The target is phosphoglycolate phosphatase from Pyrococcus abyssi: MKIKAISIDIDGTITYPNRMIHEKALEAIRKAESLGIPVMLVTGNTVQFAEAASILIGTSGPVVAEDGGAISYRKKRIFLANMDEEWILWNEIRKRFPNARTSHTMPDRRAGLVIMRETIDVETVRKIIHELGLNLVAVDSGFAIHVKKPWINKGAGIEKACELLGIKPREVAHIGDGENDLDAFKVVGYRIAIAQAPDVLKENADYVTEKEYGEGGAEAIFHVLRVSGYMDF

The starting binder is a nanobody, numbered sequentially along its chain: QLQLQESGPGLVKPSETLSLTCTVSGGSVGKKNYLWGWIRQPPGKGLEWIGHILHNGFTYYEPSLENRVTISVDTSKNQFSLKLSSVTAADTAVYYCARVNLGKLTEHRGQGTLVTVSS

Predicted starting complex, target first:
């Protein structure tokens, strides 16, 4: 098995806890790129955010945004779902709960509805989904309620990104720190969890870093390069 | 204490397959965060990394040897092995098995075994 690309989360993986990019992670990403290994940024944030991050960091792979719902590569955006039933749901929510609000990022989102959790609870959203017969799932992230198609996850996004690169998902190493990275682990060929990741992610990883956050991200990148023969030990 | 012991024929005829086994004691080939490698040193030359395998079956082979090398692991016997096909005199070397701790980047190497390719 040969690793031909690295997919890597942004928040908590290449950043400090305060979301600033970590210098060591930036250096490691650019080292991988200099060796001909494209890096694919993965995030729950908008595709505009992911594109900007890719430009500033200097990554050449596709970016995977909206937790797999939006992909961008070479100035072309692809969405794995459309916002149709989500707007049906939102119109009904607004009628019943006039104070419900969506995230300020909604104008930029194409693959999911993001509702402010302090204005409605996730069980109420699920009840309305059921009442309306919609094929949607609602997830409470602890910061917001995400409503999306059932097939949208990081694994699906990485699979599409691999198609665009002309590689197989089993030729990708994925680096992450969150439980939603389990879906990425299901499709990639090499799985790395950052030291602060939940136990369930670490249990399913091929390597667990000793360092946390962006230092962990840098450690993970160099680990991939070494075990794949792109760098000496 | 970790010990790595190479075993296999010391003489191999040209065009045949060189086959070596590394028996591991004081450690487990199934553990995460280690890799299990093969190194060789031809007469009068430096060490050459042949390739390695991880617990999950991930392998890397030196590109110049890639088409002739197979490295495998047998967790039930706590062993890993090297097969090098179509050998020539250029493959005469002392062969070592090794473990690398991937977090600390430390290497433990066996004592080595001389394999001579000769008619």
């Amino acid at each position: 098995m040969k690793i031909k690309a690295i997919s890597i989360d942004i928040d908590g993986t290449i950043t400090y806890p305060n979301r600033m990019i970590h210098e060591k992670a930036l250096e490691a990403i650019r080292k991988a790129e200099s060796l001909g290994i494209p890096v694919m940024l993965v995030t729950g944030n908008t595709v505009q955010f992911a594109e900007a991050a890719s430009i500033l960091i200097g990554t050449s792979g596709p970016v995977v945004a909206e937790d797999g719902g939006a992909i961008s590569y070479r100035k072309k955006r692809i969405f794995l779902a459309n916002m149709d039933e989500e707007w049906i749901l939102w119109n009904e929510i607004r009628k019943r709960f006039p104070n419900a609000r969506t995230s300020h990022t909604m104008p930029d989102r194409r693959a999911g509805l993001v509702i402010m959790r302090e204005t409605i609870d996730v069980e109420t959203v699920r009840k309305i989904i059921h009442e309306l017969g919609l094929n949607l799932v609602a997830v409470d992230s602890g910061f917001a309620i995400h409503v999306k198609k059932p097939w949208i996850n990081k694994g699906a996004g990485i699979e599409k990104a691999c198609e665009l690169l002309g590689i197989k998902p089993r030729e990708v190493a994925h680096i992450g720190d969150g439980e939603n990275d389990l879906d990425a682990f299901k499709v990639v060929g090499y799985r790395i969890a950052i030291a602060q990741a939940p136990d369930v992610l670490k249990e399913n990883a091929d390597y667990v870093t000793e360092k946390e956050y962006g230092e962990g991200g840098a450690e993970a990148i160099f680990h991939v390069l070494r075990v794949s023969g792109y760098m000496d030990f | 204490q970790l010990q790595l012991q190479e075993s296999g024929p010391g003489l191999v005829k040209p065009s045949e397959t060189l086959s070596l086994t590394c028996t591991v004691s004081g450690g487990s080939v199934g553990k995460k965060n280690y890799l299990w490698g093969w190194i060789r040193q031809p007469p009068g030359k430096g060490l050459e990394w042949i390739g390695h395998i991880l617990h999950n079956g991930f392998t890397y082979y030196e590109p110049s040897l890639e088409n002739r090398v197979t490295i495998s692991v047998d967790t039930s016997k706590n062993q890993f092995s090297l097969k090098l096909s179509s050998v020539t005199a250029a493959d005469t070397a002392v062969y070592y098995c090794a473990r690398v701790n991937l977090g600390k980047l430390t290497e433990h190497r066996g004592q080595g075994t001389l394999v001579t390719v000769s008619s």

All structures and effects on binding described here are computed, and none has been tested by experiment.

## Step 1: N33Y and L105Y

Binder N33 in CDR1 rests on target Y207, and binder L105 in CDR3 rests on target R226. What happens when both become tyrosine?

Predicted affinity falls sharply, and the starting design remains the current lead. The model finds no reliable placement for the binder. One of the larger rings may not fit, but the paired change cannot show which.

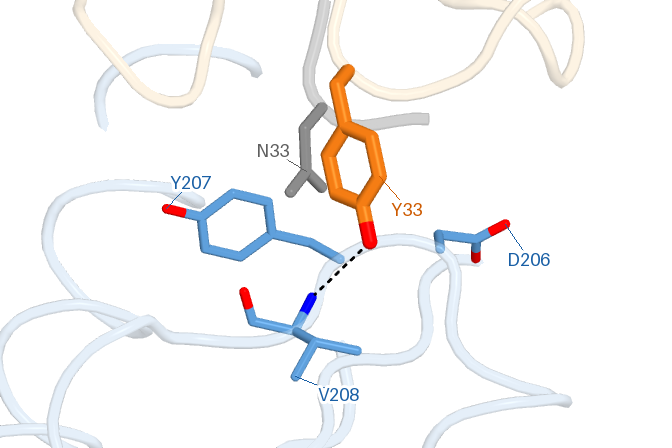
Close-up of N33Y, with the old side chain in gray, the new one in orange, and target D206, Y207 and V208 in blue. Each close-up shows one of several predicted models, with close polar atoms joined by dashes; some don't hold up in repeat predictions, and the text doesn't count them.

## Step 2: Y60S

In CDR2, binder Y60 lies against target S228 and G229. How does serine fare in its place?

The variant underperforms badly in silico and is dropped. S60 still touches target S228 and forms hydrogen bonds to the backbone of S228 and G229, while binder F58 loses target Y190. The new bonds apparently cannot make up for the altered packing in this design.

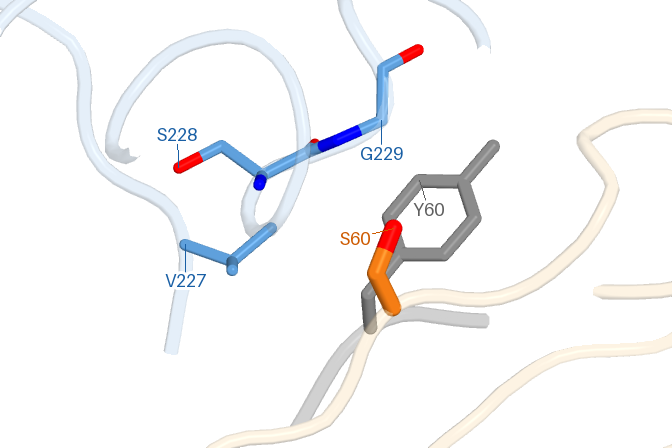
Y60S beside target V227, S228 and G229.

## Step 3: F58L

Binder F58 in CDR2 sits on a hydrophobic patch formed by target I3, Y190 and V227. What does leucine do here?

The result is expected to be a weaker binder, so F58 stays. L58 touches target M1 and Y190 but gives up I3 and V227. Leucine is hydrophobic too, which suggests that its shorter, branched shape is the problem.

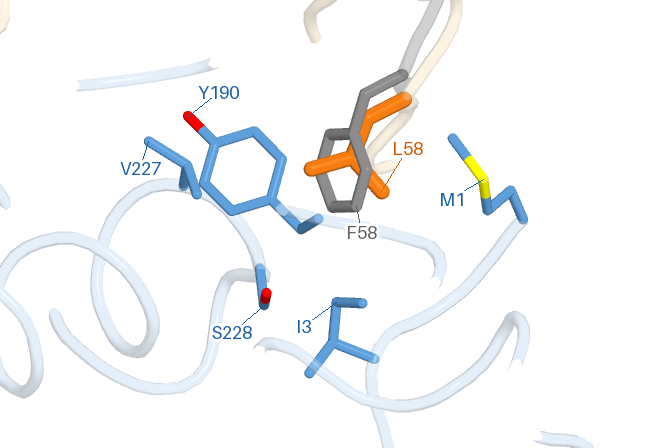
F58L with target M1, I3, Y190, V227 and S228.

## Step 4: K31I and H55Y

Binder K31 in CDR1 has no lasting target contact, while H55 in CDR2 hydrogen-bonds to the backbone of target D206. What follows from making them isoleucine and tyrosine, respectively?

By the model, this variant is less likely to bind, and neither substitution is kept. I31 finds no steady partner, Y55 hydrogen-bonds to target D206, and binder K104 gains a salt bridge with target E210. These contacts do not explain the decline.

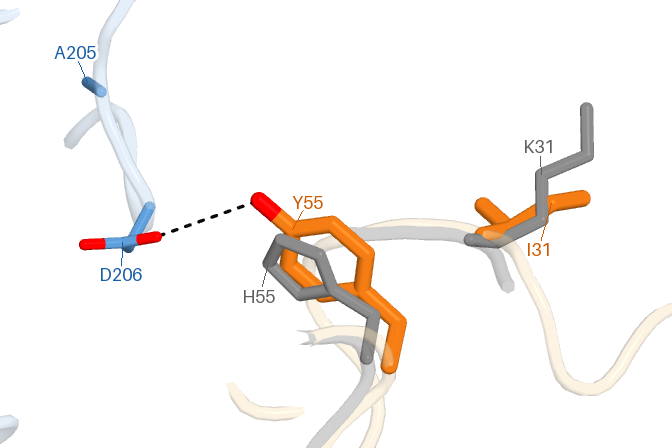
The H55Y and K31I variant, with target A205 and D206.

## Step 5: H55F

What if binder H55, with its bond to the target D206 backbone, changes alone to phenylalanine?

Predicted affinity falls, leaving the current lead in place. F55 leans on target D206, but its side chain cannot form a hydrogen bond. In this setting, trading a polar bond for a nonpolar ring beside an acidic residue is probably unfavorable.

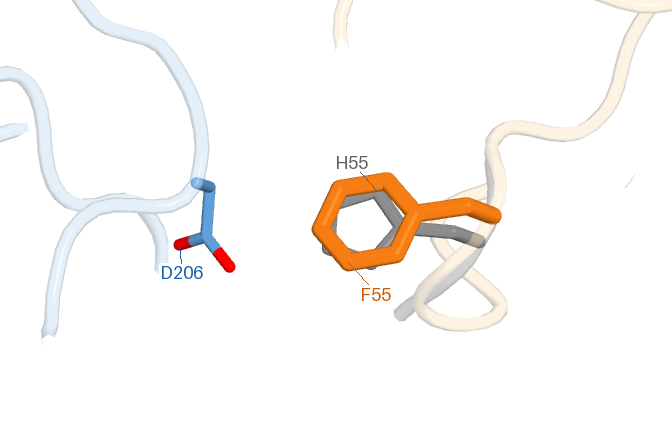
H55F next to target D206.

## Step 6: G103R

Binder G103 in CDR3 only grazes target Y207 and E210. What is the effect of arginine there?

It outperforms the starting design in silico, and the G103R variant becomes the current lead. R103 lies against target Y207 and E210 and hydrogen-bonds to the V208 backbone. A long polar side chain likely covers surface that glycine leaves open.

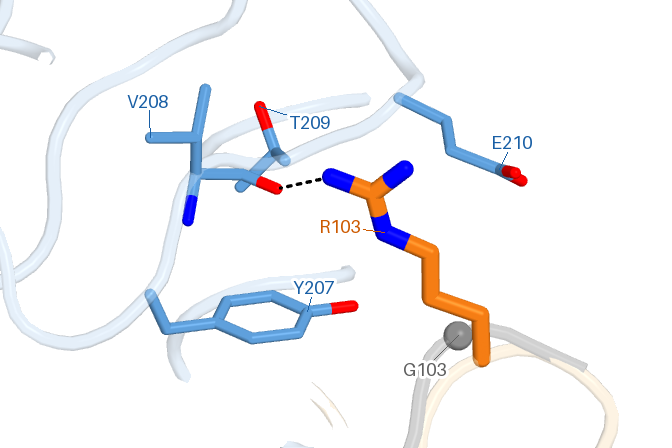
G103R alongside target Y207, V208, T209 and E210.

## Step 7: T59V

Binder T59 in CDR2 makes only glancing contact with target M1. How does the design respond to valine?

Predicted affinity holds about level, and T59 is retained. V59 is just as loosely associated with target M1. Despite some shifts in packing elsewhere, replacing a hydroxyl with a methyl seems to matter little at this edge of the interface.

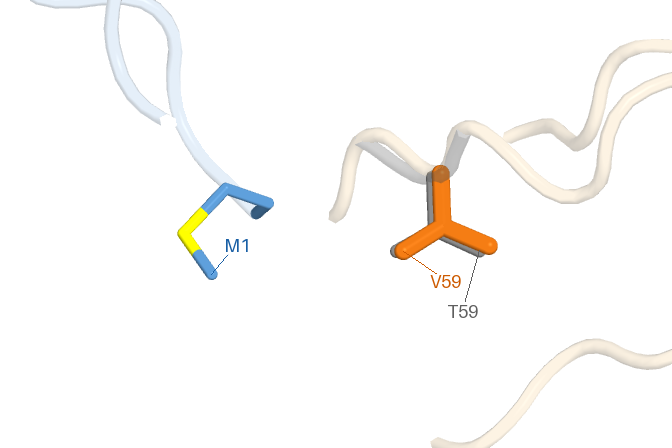
T59V near target M1.

## Step 8: E107L

Binder E107 in CDR3 has no consistent partner on the target. Does replacing it with leucine matter?

The two designs perform about equally in silico, and the substitution is not kept. L107 also makes no steady contact, so the added hydrophobic surface presumably has nothing to bury against.

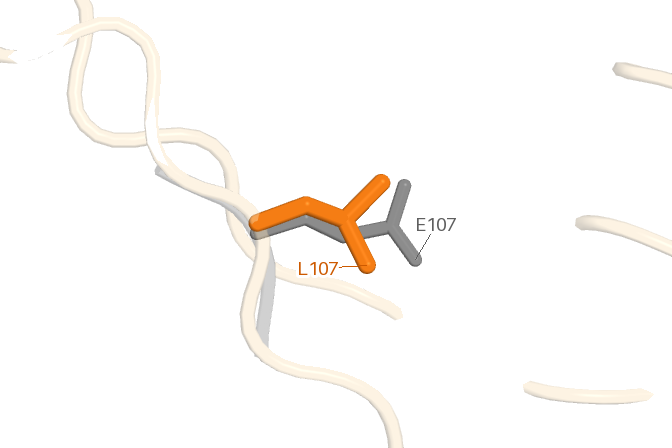
Close-up of E107L, with no target residue near enough to draw.

## Step 9: R103Q

Binder R103 contacts target Y207 and E210 and bonds to the V208 backbone. What happens with uncharged glutamine?

By the model, binding is about as likely as before, so R103 stays. Q103 keeps the packing against target Y207 and E210 without the backbone bond. This suggests that the gain over glycine owes more to filling space than to that bond or the positive charge.

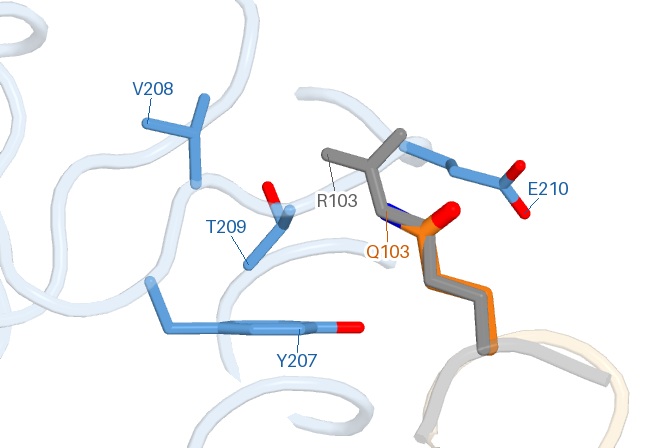
R103Q with target Y207, V208, T209 and E210.

## Step 10: F58I

In the current lead, binder F58 spans target M1, I3, Y190, V227 and S228. How does isoleucine compare?

This variant is expected to be a much weaker binder and is discarded. I58 touches target M1, I3 and G189 but loses Y190, V227 and S228. As with leucine, a branched side chain seems unable to bridge target Y190 and V227.

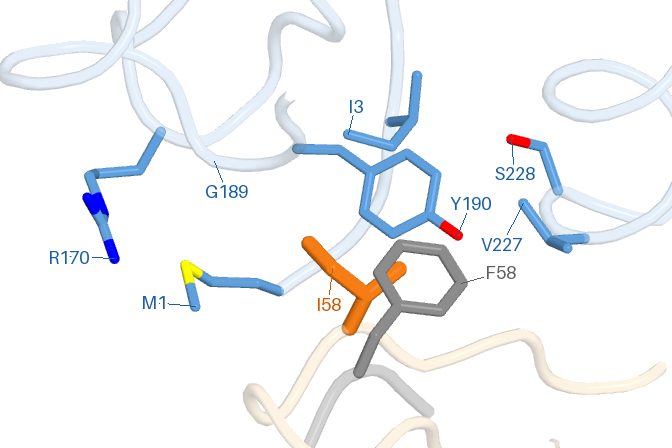
F58I among target M1, I3, R170, G189, Y190, V227 and S228.

## Step 11: Y60N

Binder Y60 still covers target S228 and G229. What does asparagine bring to this position?

The variant underperforms the current lead in silico and is set aside. N60 merely brushes target V227, S228 and G229, and binder H52, L102 and R103 lose their packing against target V227, H223 and Y207, respectively. In this design, the tyrosine may help seat the surrounding loops.

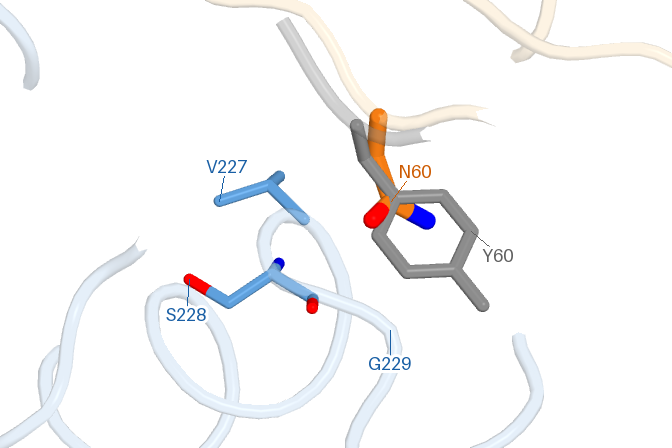
Y60N beside target V227, S228 and G229.

## Step 12: K31S and N33Y

In CDR1, binder K31 still lacks a steady contact, and N33 now only skims target Y207. What comes of serine at 31 together with tyrosine at 33?

Predicted affinity rises, and both substitutions join G103R in the current lead. Y33 settles against target Y207, while S31 has no regular partner. Contact between the aromatic rings is a plausible cause, though neither substitution is tested alone. The result also casts suspicion on L105Y in step 1, with the caveat that the surrounding sequence differs.

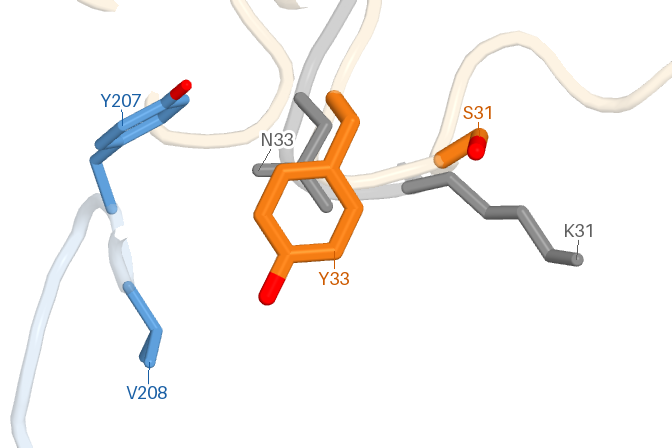
The N33Y and K31S variant, with target Y207 and V208.

## Step 13: F58M

Binder F58 continues to reach target M1, I3, Y190, V227 and S228. What is the result with methionine?

It is expected to bind about as strongly, and the current lead keeps F58. M58 holds on to target Y190 and V227 and releases the rest. Neither leucine nor isoleucine touches both, so bridging this pair may be what counts, and a flexible, unbranched chain can manage it.

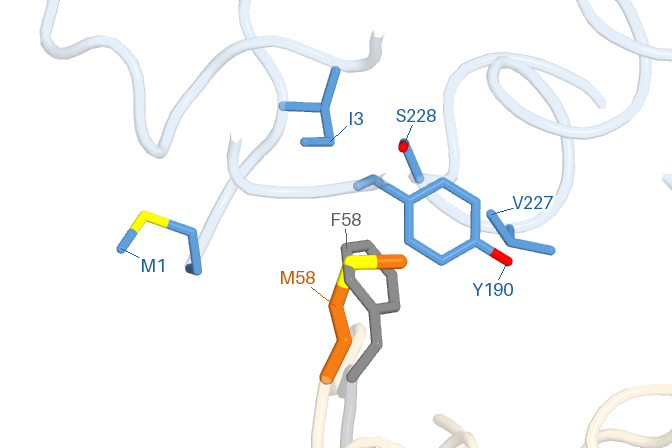
F58M with target M1, I3, Y190, V227 and S228.

## Step 14: Y60N

Binder Y60 lies on target S228 and G229 as before. How does asparagine fare now that the binder carries S31 and Y33?

Predicted affinity is essentially unchanged, and Y60 stays. This time N60 rests against target S228, while binder Y33, H55 and L102 gain contacts with target V208, D206 and F233, respectively. The revised CDR1 may make the interface less dependent on the ring at position 60.

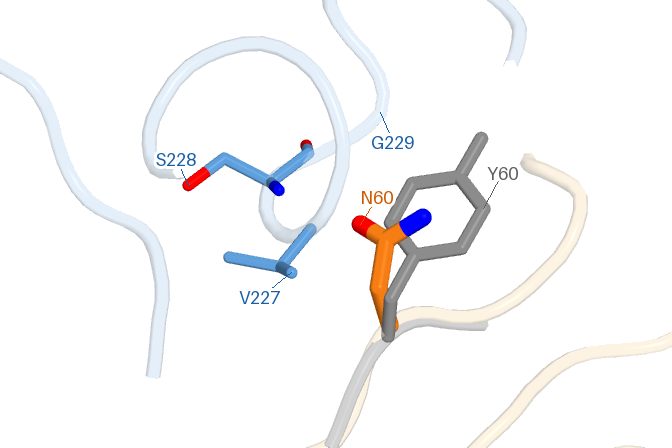
Y60N shown with target V227, S228 and G229.

## Step 15: L54D

Binder L54 in CDR2 nestles against target Y190 and V227. What happens when it becomes aspartate?

The model makes this variant far less likely to bind, and it is rejected. No dependable binding arrangement emerges. Burying a carboxylate on a hydrophobic patch is probably costly, and nearby target D206 may add repulsion.

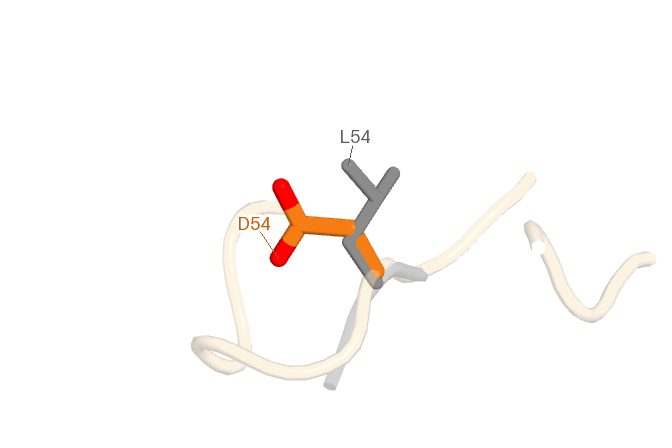
L54D, with the previous binder superimposed on the new pose.

## Step 16: H55F

Binder H55 hydrogen-bonds to the target D206 backbone. What does phenylalanine do with S31, Y33 and R103 in place?

The variant outperforms the current lead in silico and replaces it. F55 now meets target Y207, whereas in step 5 it meets D206. Binder N56 trades its earlier bond to target D206 for bonds to that residue's backbone and to Y190. Binder K32 loses its bond to the target A205 backbone, and binder L54 leaves target Y190. An aromatic partner for F55, with N56 taking over the backbone bond, may explain the reversal.

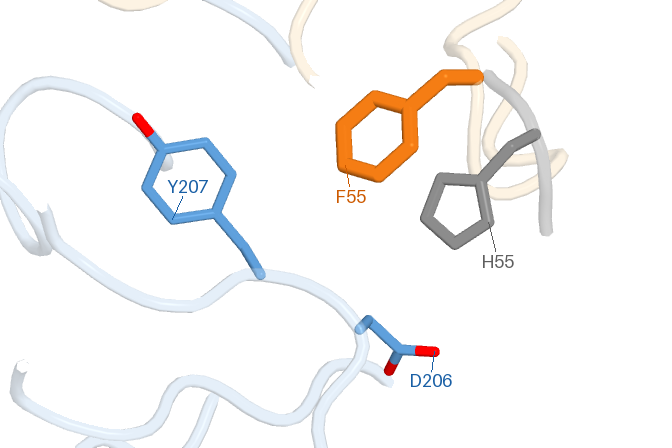
H55F beside target D206 and Y207.

## Step 17: F55K and V100M

Binder F55 rests on target Y207, and binder V100 in CDR3 touches target F233. What follows from lysine at 55 and methionine at 100?

Predicted affinity falls steeply, and neither substitution is kept. The model cannot place the binder with confidence. Lost aromatic packing at 55 or crowding at 100 could be responsible, but the two cannot be separated.

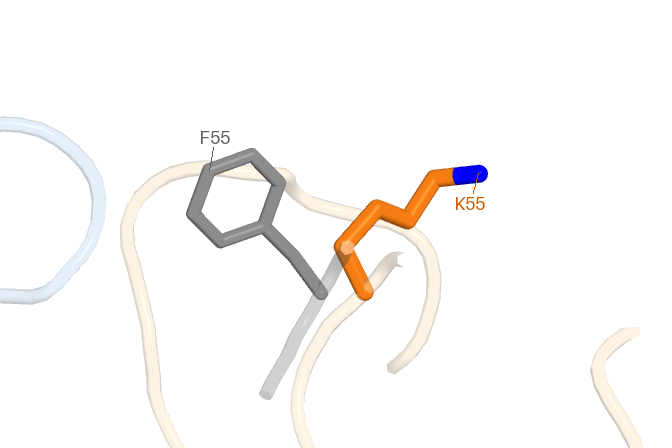
F55K, with the previous binder overlaid on the new pose.

## The resulting design

The best design is the one from step 16, carrying K31S, N33Y, H55F and G103R, and it far outperforms the start in silico.

Its sequence is: QLQLQESGPGLVKPSETLSLTCTVSGGSVGSKYYLWGWIRQPPGKGLEWIGHILFNGFTYYEPSLENRVTISVDTSKNQFSLKLSSVTAADTAVYYCARVNLRKLTEHRGQGTLVTVSS

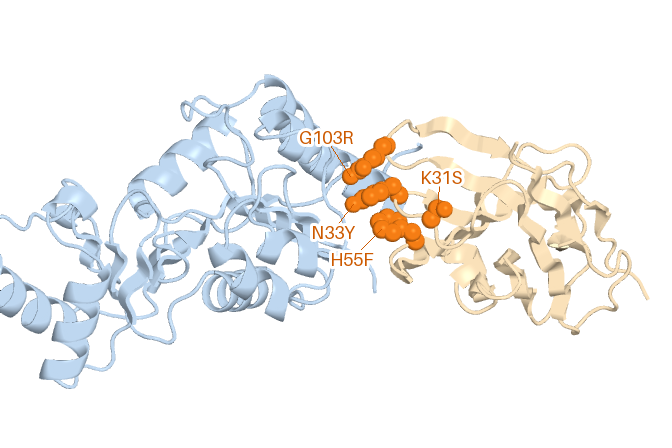
The whole final complex, with the target in pale blue, the binder in pale orange and the side chains that differ from the start as orange spheres.

## What this target wants

The predictions favor building around target Y207. In the confidently modeled final interface, aromatic rings at binder 33 and 55 both lie against it, although F55 helps only after the other retained substitutions are present. Binder 103 suits a long polar side chain, arginine or glutamine, that reaches target E210.

At target Y190 and V227, the predictions favor hydrophobic CDR2 residues: leucine at 54, and phenylalanine or methionine at 58. Binder H52 and N56 add hydrogen bonds to the target V227 and D206 backbones. Tyrosine is the safest choice tried at binder 60, over target S228 and G229. Binder L35 and V100 against target F233, L102 against target H223, and L105 against target R226 complete the packing, though none is varied alone.

The modeled results argue against aspartate at binder 54, branched aliphatic residues at 58, serine at 60, and the pairs N33Y with L105Y, K31I with H55Y, and F55K with V100M. The peripheral substitutions at 59 and 107 offer little. Overall, the predictions favor well-fitted packing over simply adding hydrogen bonds, and a substitution can be worth retesting once its surroundings change.